# Reading a minibinder's interface with a bacterial ArsR family regulator

The target is a putative bacterial transcriptional regulator of the ArsR family, possibly just one domain of it.

Target sequence: MLENDEADLDETLDELEVVLKALASTRRLKILEWLKDPAAHFPAQVHGDPVEHGACNQFIVDKLGVSQPAGSRHLKVLVDADLVIATPRQGWTYYRRNEPQIAAVARRLTEI

Its site combines a helical face bearing Gln58, Phe59, Asp62 and Lys63, a loop running from Pro43 to His47, and a corner formed by Gln90, Gly91 and Trp92.

Starting minibinder, 64 residues: NPFEDDSEAGQNYRRRVARTYVKMYKKFAGSEGGELAKANLRRLIEQEKNPEVRREQERLLAQL

Modelled complex:
Amino acid sequence: MLENDEADLDETLDELEVVLKALASTRRLKILEWLKDPAAHFPAQVHGDPVEHGACNQFIVDKLGVSQPAGSRHLKVLVDADLVIATPRQGWTYYRRNEPQIAAVARRLTEI
Amino acid sequence: NPFEDDSEAGQNYRRRVARTYVKMYKKFAGSEGGELAKANLRRLIEQEKNPEVRREQERLLAQL
């Protein structure tokens, strides 16, 4: 058990690094800010409840003003860091904040 | 109205939103979702204050 402490520390820091890199982008920070209140920042949705499911991928890409592949990569980075949750519905994908993970990251930063 | 940005970037954003509603209408045509997409596009046009953007949005609606 004690022999694995260095490997456990390395794994924990690697996970934190992924999250910190995901946050190191003005565009990705904007996505997280807009998703605090999707109804205030995005047009009315056809499917997907802005509170329960968040904002659809196309509206996020439209608001960023980047290419579709670039917008999709930003969203993938946030999902891979577990900072947003993707919900596929009716052929579209909706994104909302993972508030427990965001709170956990904030607490972890105070402990470094 | 969060869509009153009169810069070129704001105008282009509102054009993209209108095109997204057209895409949604076509994907869900013949369903309640398609009718809602069309209604949302109408509402977007009603709020649009820039005449060139509104004219483009109206052309999009006319194709539906």

The binder lays helix 1 across this site, while helix 2 meets the loop. All structures and binding outcomes here are computational predictions, not measurements. Each candidate modifies the running best, and its substitutions carry forward only when it improves on that design.

## 1. Y13F

Binder Tyr13 rests against target Asp62 and Lys63. Put simply, Y13F is predicted to leave binding about as it was, so tyrosine stays. Phenylalanine keeps both contacts, suggesting that the hydroxyl matters little. Elsewhere, the binder's N-terminus gains contacts while its Asn40 loses a hydrogen bond.

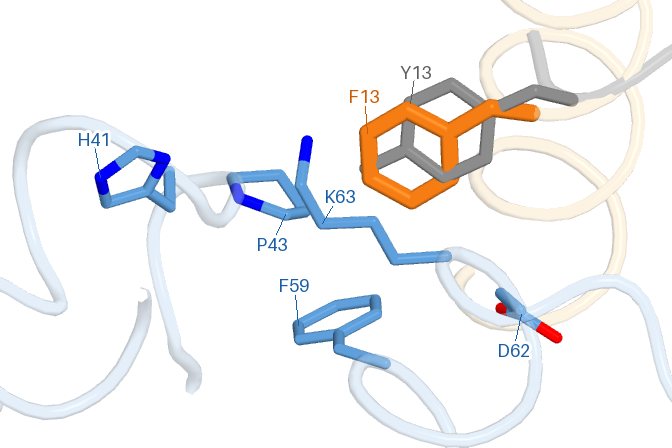
Y13F, with the old side chain gray, the new one orange, and target residues, including Asp62 and Lys63, blue. Dashes in these pictures mark polar contacts in a single prediction; the text counts only contacts that most of the models share.

## 2. L36I/N40A

On binder helix 2, Leu36 touches target Val46 and Asn40 hydrogen-bonds to the backbone of target Ala44. The modeled complex suggests that L36I/N40A loosens binding. Ile36 still reaches Val46, but Ala40 makes no lasting contact. The missing bond is a plausible cause, although neither substitution is tested alone.

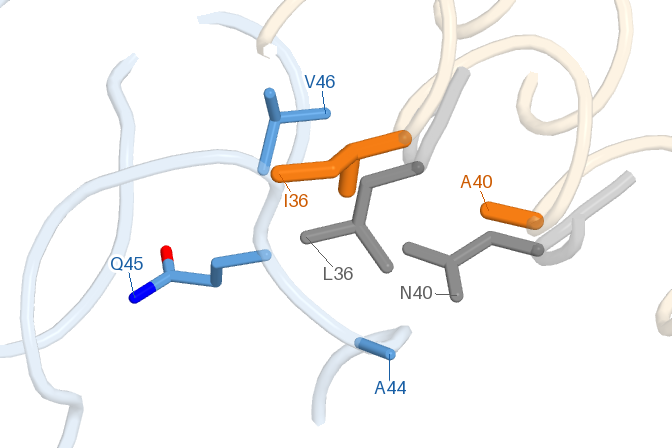
L36I/N40A beside target Ala44, Gln45 and Val46.

## 3. R16W/T20R

Binder Arg16 hydrogen-bonds to the backbone of target Asp62. Binder Thr20 also bonds to Asp62 and nestles against target Gln58 and Phe59. With R16W/T20R in place, the binder is expected to hold far more loosely. No reliable bound arrangement emerges, so there are no new contacts to interpret. Lost bonds and added bulk could both contribute.

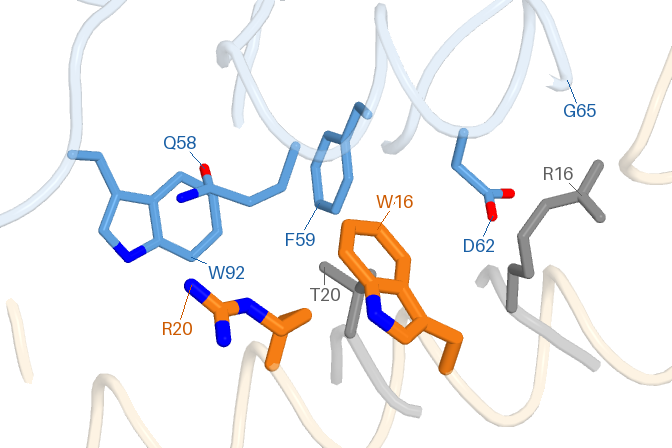
R16W/T20R with target Gln58, Phe59 and Asp62.

## 4. K23A

Binder Lys23 only grazes target Gln58 and Trp92. The K23A variant, set against the running best, is a weaker binder in the prediction. Alanine retains just a faint touch on Trp92. The long lysine may contribute more than its sparse contacts suggest.

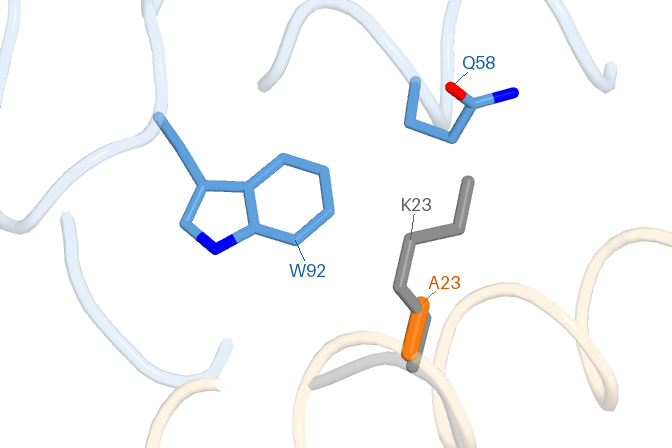
K23A near target Gln58 and Trp92.

## 5. R16M

This candidate changes only binder Arg16, which both leans on and bonds to target Asp62. What R16M does to predicted binding is reduce it sharply, and the binder can no longer be placed with confidence. Methionine is long and flexible too, so arginine's positive charge and hydrogen-bond donors are probably what suit this acidic spot.

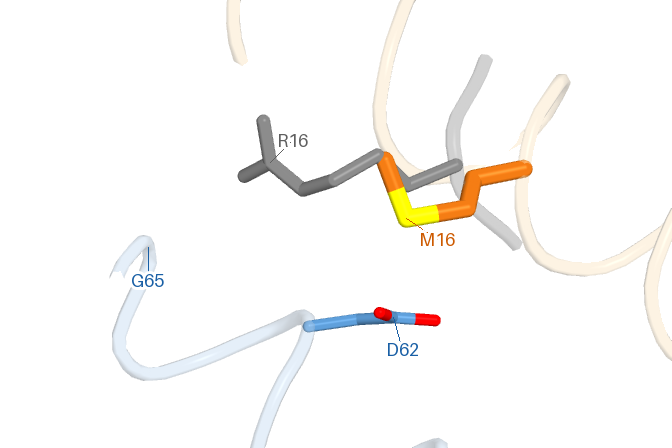
R16M near target Asp62 and Gly65.

## 6. R19K/F28E

Binder Arg19 has no consistent partner, while Phe28 lies against target His47, Gln90 and Trp92. In short, R19K/F28E is predicted to make the binder stick more tightly, and it becomes the running best.

Lys19 remains uninvolved. Glu28 gives up the Gln90 and Trp92 contacts but hydrogen-bonds to His47, and binder Lys27 gains a bond to the backbone of target Gly91. These polar links may outweigh the lost aromatic packing, though Glu28's share is not isolated.

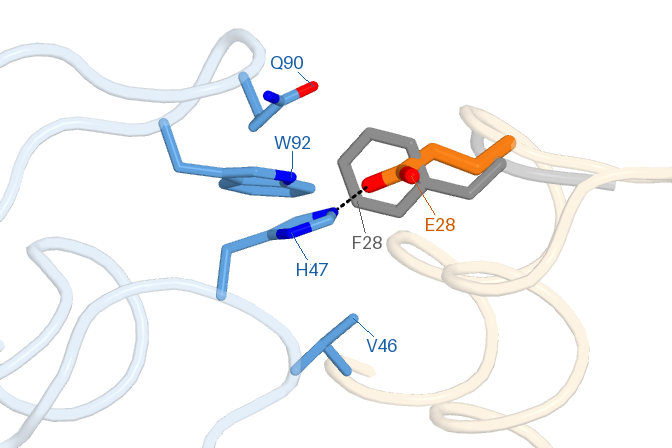
F28E among target His47, Gln90 and Trp92.

## 7. A37F

Ala37, on binder helix 2, scarcely reaches target Val46. The modeled complex suggests that A37F tightens binding, so it joins R19K/F28E in the running best. The new ring settles against target Val46 and His47, probably covering loop surface that a methyl group leaves open. Binder Met24 also picks up target Cys56, while binder Lys27 loses its packing against Gly91.

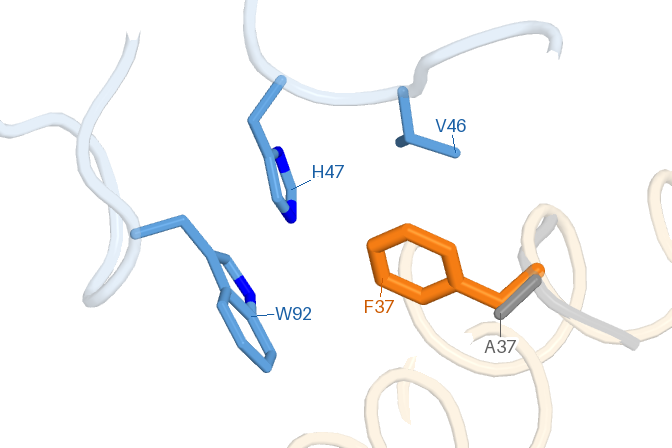
A37F with target Val46, His47 and Trp92.

## 8. E4T/N40H

Glu4 sits in a binder loop without a steady target partner, and Asn40 bonds to the backbone of target Ala44. Once E4T/N40H is introduced, the binder is expected to bind more loosely. Thr4 stays unengaged, and His40 touches Ala44 without the hydrogen bond. That exchange might be costly, but either substitution could be responsible.

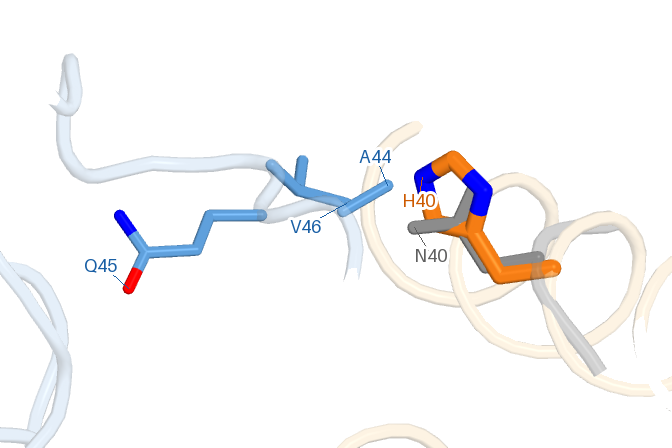
N40H beside target Ala44, Gln45 and Val46.

## 9. N12Q/K19E/F37A

Binder Asn12 and Lys19 lack stable target contacts, whereas Phe37 covers target Val46 and His47. Against the running best, N12Q/K19E/F37A is predicted to be a weaker binder. Gln12 and Glu19 find no partners, Ala37 hardly reaches Val46, and binder Met24 loses target Cys56. This undoes the gains from A37F, making the missing ring the likeliest explanation.

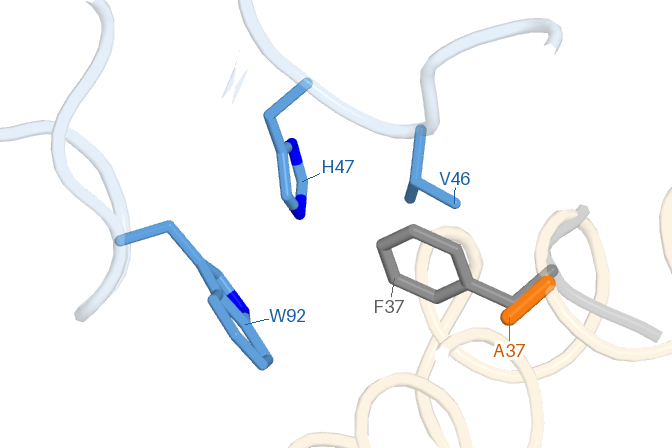
F37A with target Val46, His47 and Trp92.

## 10. E4T

Here binder Glu4, which has no regular contact with the target, changes alone. The computed effect of E4T is to reduce binding. Threonine makes no steady contact either, so the contacts do not explain the loss. The result does caution against blaming His40 for candidate 8.

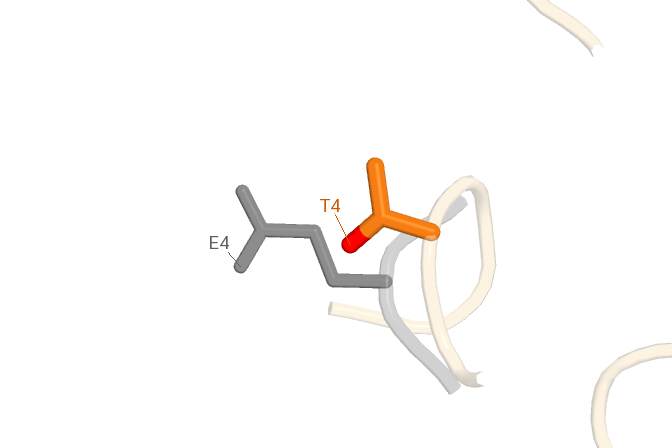
E4T, with no target residue close enough to be drawn.

## 11. L36A/N40H

Binder Leu36 meets target Val46, and Asn40 bonds to target Ala44. Put simply, L36A/N40H is predicted to stick about as well as the running best, and it is not kept. Ala36 still touches Val46, His40 rests on Ala44, and binder Lys27 regains packing against target Gly91. In this combination, leucine's bulk and asparagine's bond both appear replaceable.

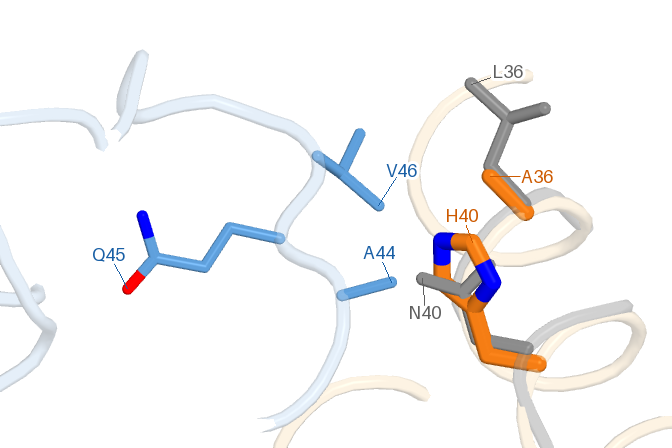
L36A/N40H along target Ala44, Gln45 and Val46.

## 12. V17S/K23A

Binder Val17 sits against target Pro43, and in the running best Lys23 lies on target Trp92. The model suggests that V17S/K23A loosens binding greatly. Both contacts dwindle to a light touch, although binder Tyr13 gains a bond to the backbone of target His41. K23A was unfavorable alone, and placing a small polar serine against proline's nonpolar ring probably adds to the cost.

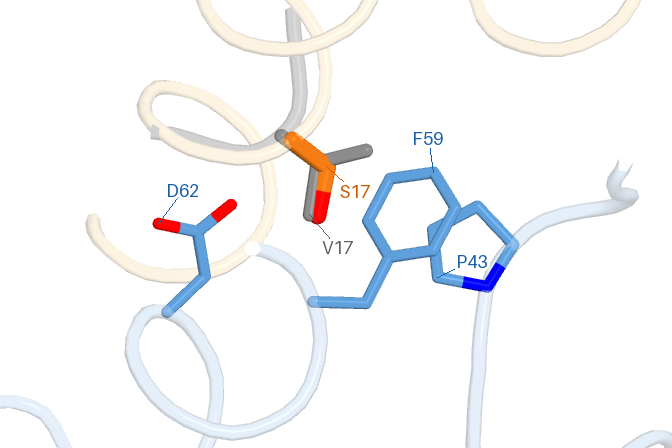
V17S near target Pro43, Phe59 and Asp62.

## 13. A9E/G10D/N40H

Ala9 and Gly10, early in binder helix 1, have no steady target contacts, while Asn40 bonds to target Ala44. With A9E/G10D/N40H, the binder is expected to bind more tightly, and all three substitutions carry forward.

Glu9 brushes target Gly65, Asp10 finds no partner, and His40 lies against Ala44. These contacts do not clearly explain the gain. Acidic residues near a helix's N-terminus can stabilize it, but no single substitution can be credited.

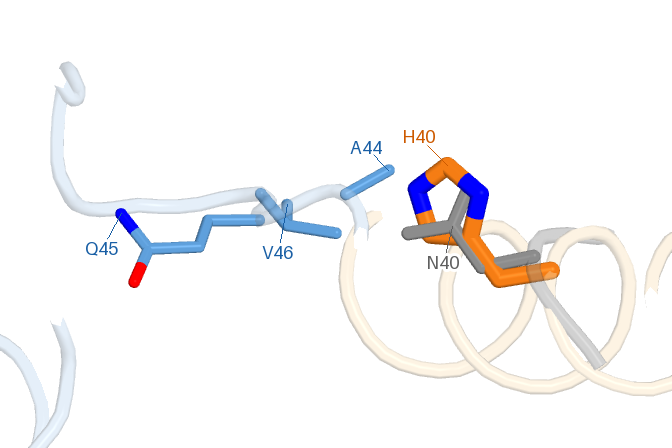
N40H with target Ala44, Gln45 and Val46.

## 14. L36V/F37R

Binder Leu36 and Phe37 share target Val46, and Phe37 also meets target His47. The L36V/F37R variant, set against the running best, is a much weaker binder in the model. Both new residues reach Val46, but Arg37 misses His47. Binder Glu28 also stops packing against His47 and gains a bond to target Trp92. Since position 36 tolerated alanine in candidate 11, exchanging the ring for a charge is the likelier cause.

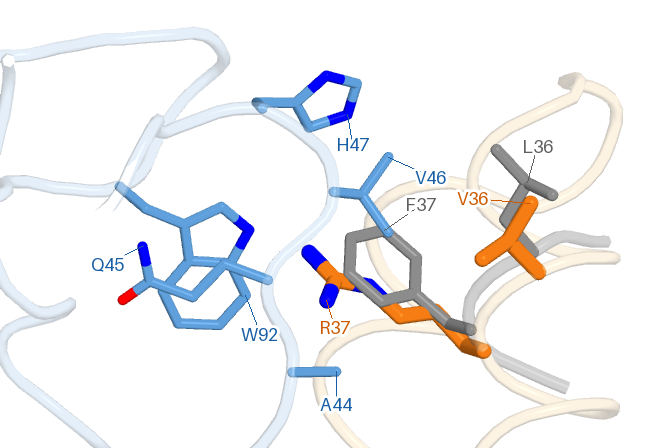
L36V/F37R near target Val46, His47 and Trp92.

## 15. E9A/R16E

Binder Glu9 skims target Gly65, and Arg16 bonds to the backbone of target Asp62. What E9A/R16E does to predicted binding is cut it severely. Ala9 has no stable contact, while Glu16 loses the bond and puts a negative charge beside Asp62. Repulsion probably contributes, though R16M suggests that losing arginine is damaging in itself.

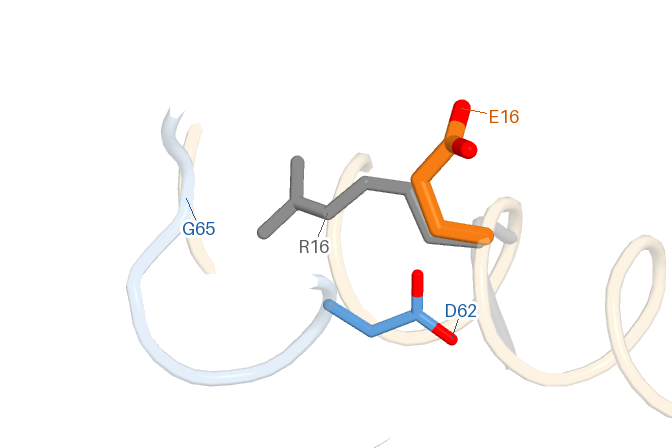
R16E near target Asp62 and Gly65.

## 16. K27L

Binder Lys27 bonds to the backbone of target Gly91 and lies along target Trp92. Simply stated, K27L is predicted to make the binder stick far less tightly. Leucine keeps the Trp92 contact, but its side chain cannot donate a hydrogen bond. Lysine's charged tip therefore seems important, and a new bond from binder Lys23 to target Gln58 does not compensate.

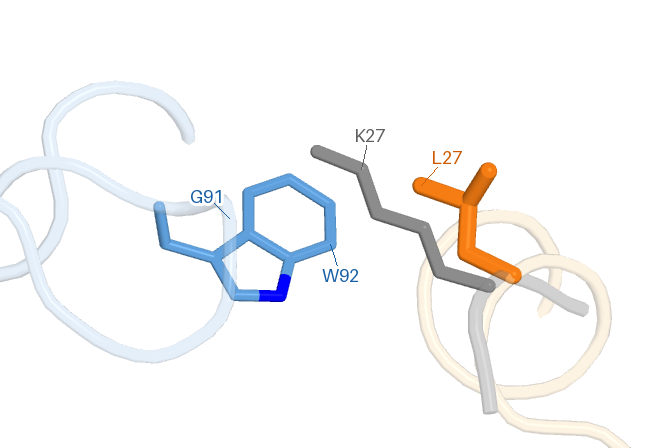
K27L beside target Gly91 and Trp92.

## What this target wants from a binder

The overall best is candidate 13, carrying A9E/G10D/R19K/F28E/A37F/N40H. Its interface is confidently modeled, and its predicted binding is far better than the starting design's.

Final sequence: NPFEDDSEEDQNYRRRVAKTYVKMYKKEAGSEGGELFKAHLRRLIEQEKNPEVRREQERLLAQL

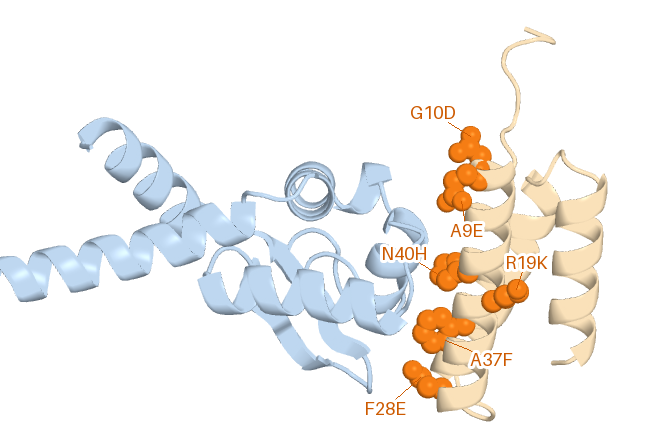
The final complex, with the target pale blue, the binder pale orange, and side chains that differ from the start as orange spheres.

The predictions favor a binder with polar anchors along helix 1: arginine at 16 for target Asp62, lysine at 27 for the target's Gly91 backbone, and probably glutamate at 28 for target His47. They also favor packing from an aromatic ring at 37 against target Val46 and His47, a long side chain at 23 against target Trp92, and probably a nonpolar one at 17 against target Pro43. Binder Thr20, Tyr21 and Met24 surround target Phe59, though none is tested alone.

Binder positions 13, 36 and 40 appear more accommodating, depending on accompanying substitutions. The changes to avoid are replacing Arg16 or Lys27 with hydrophobic residues, putting an acid beside target Asp62, shortening the side chains at 17 and 23, and giving up the ring at 37.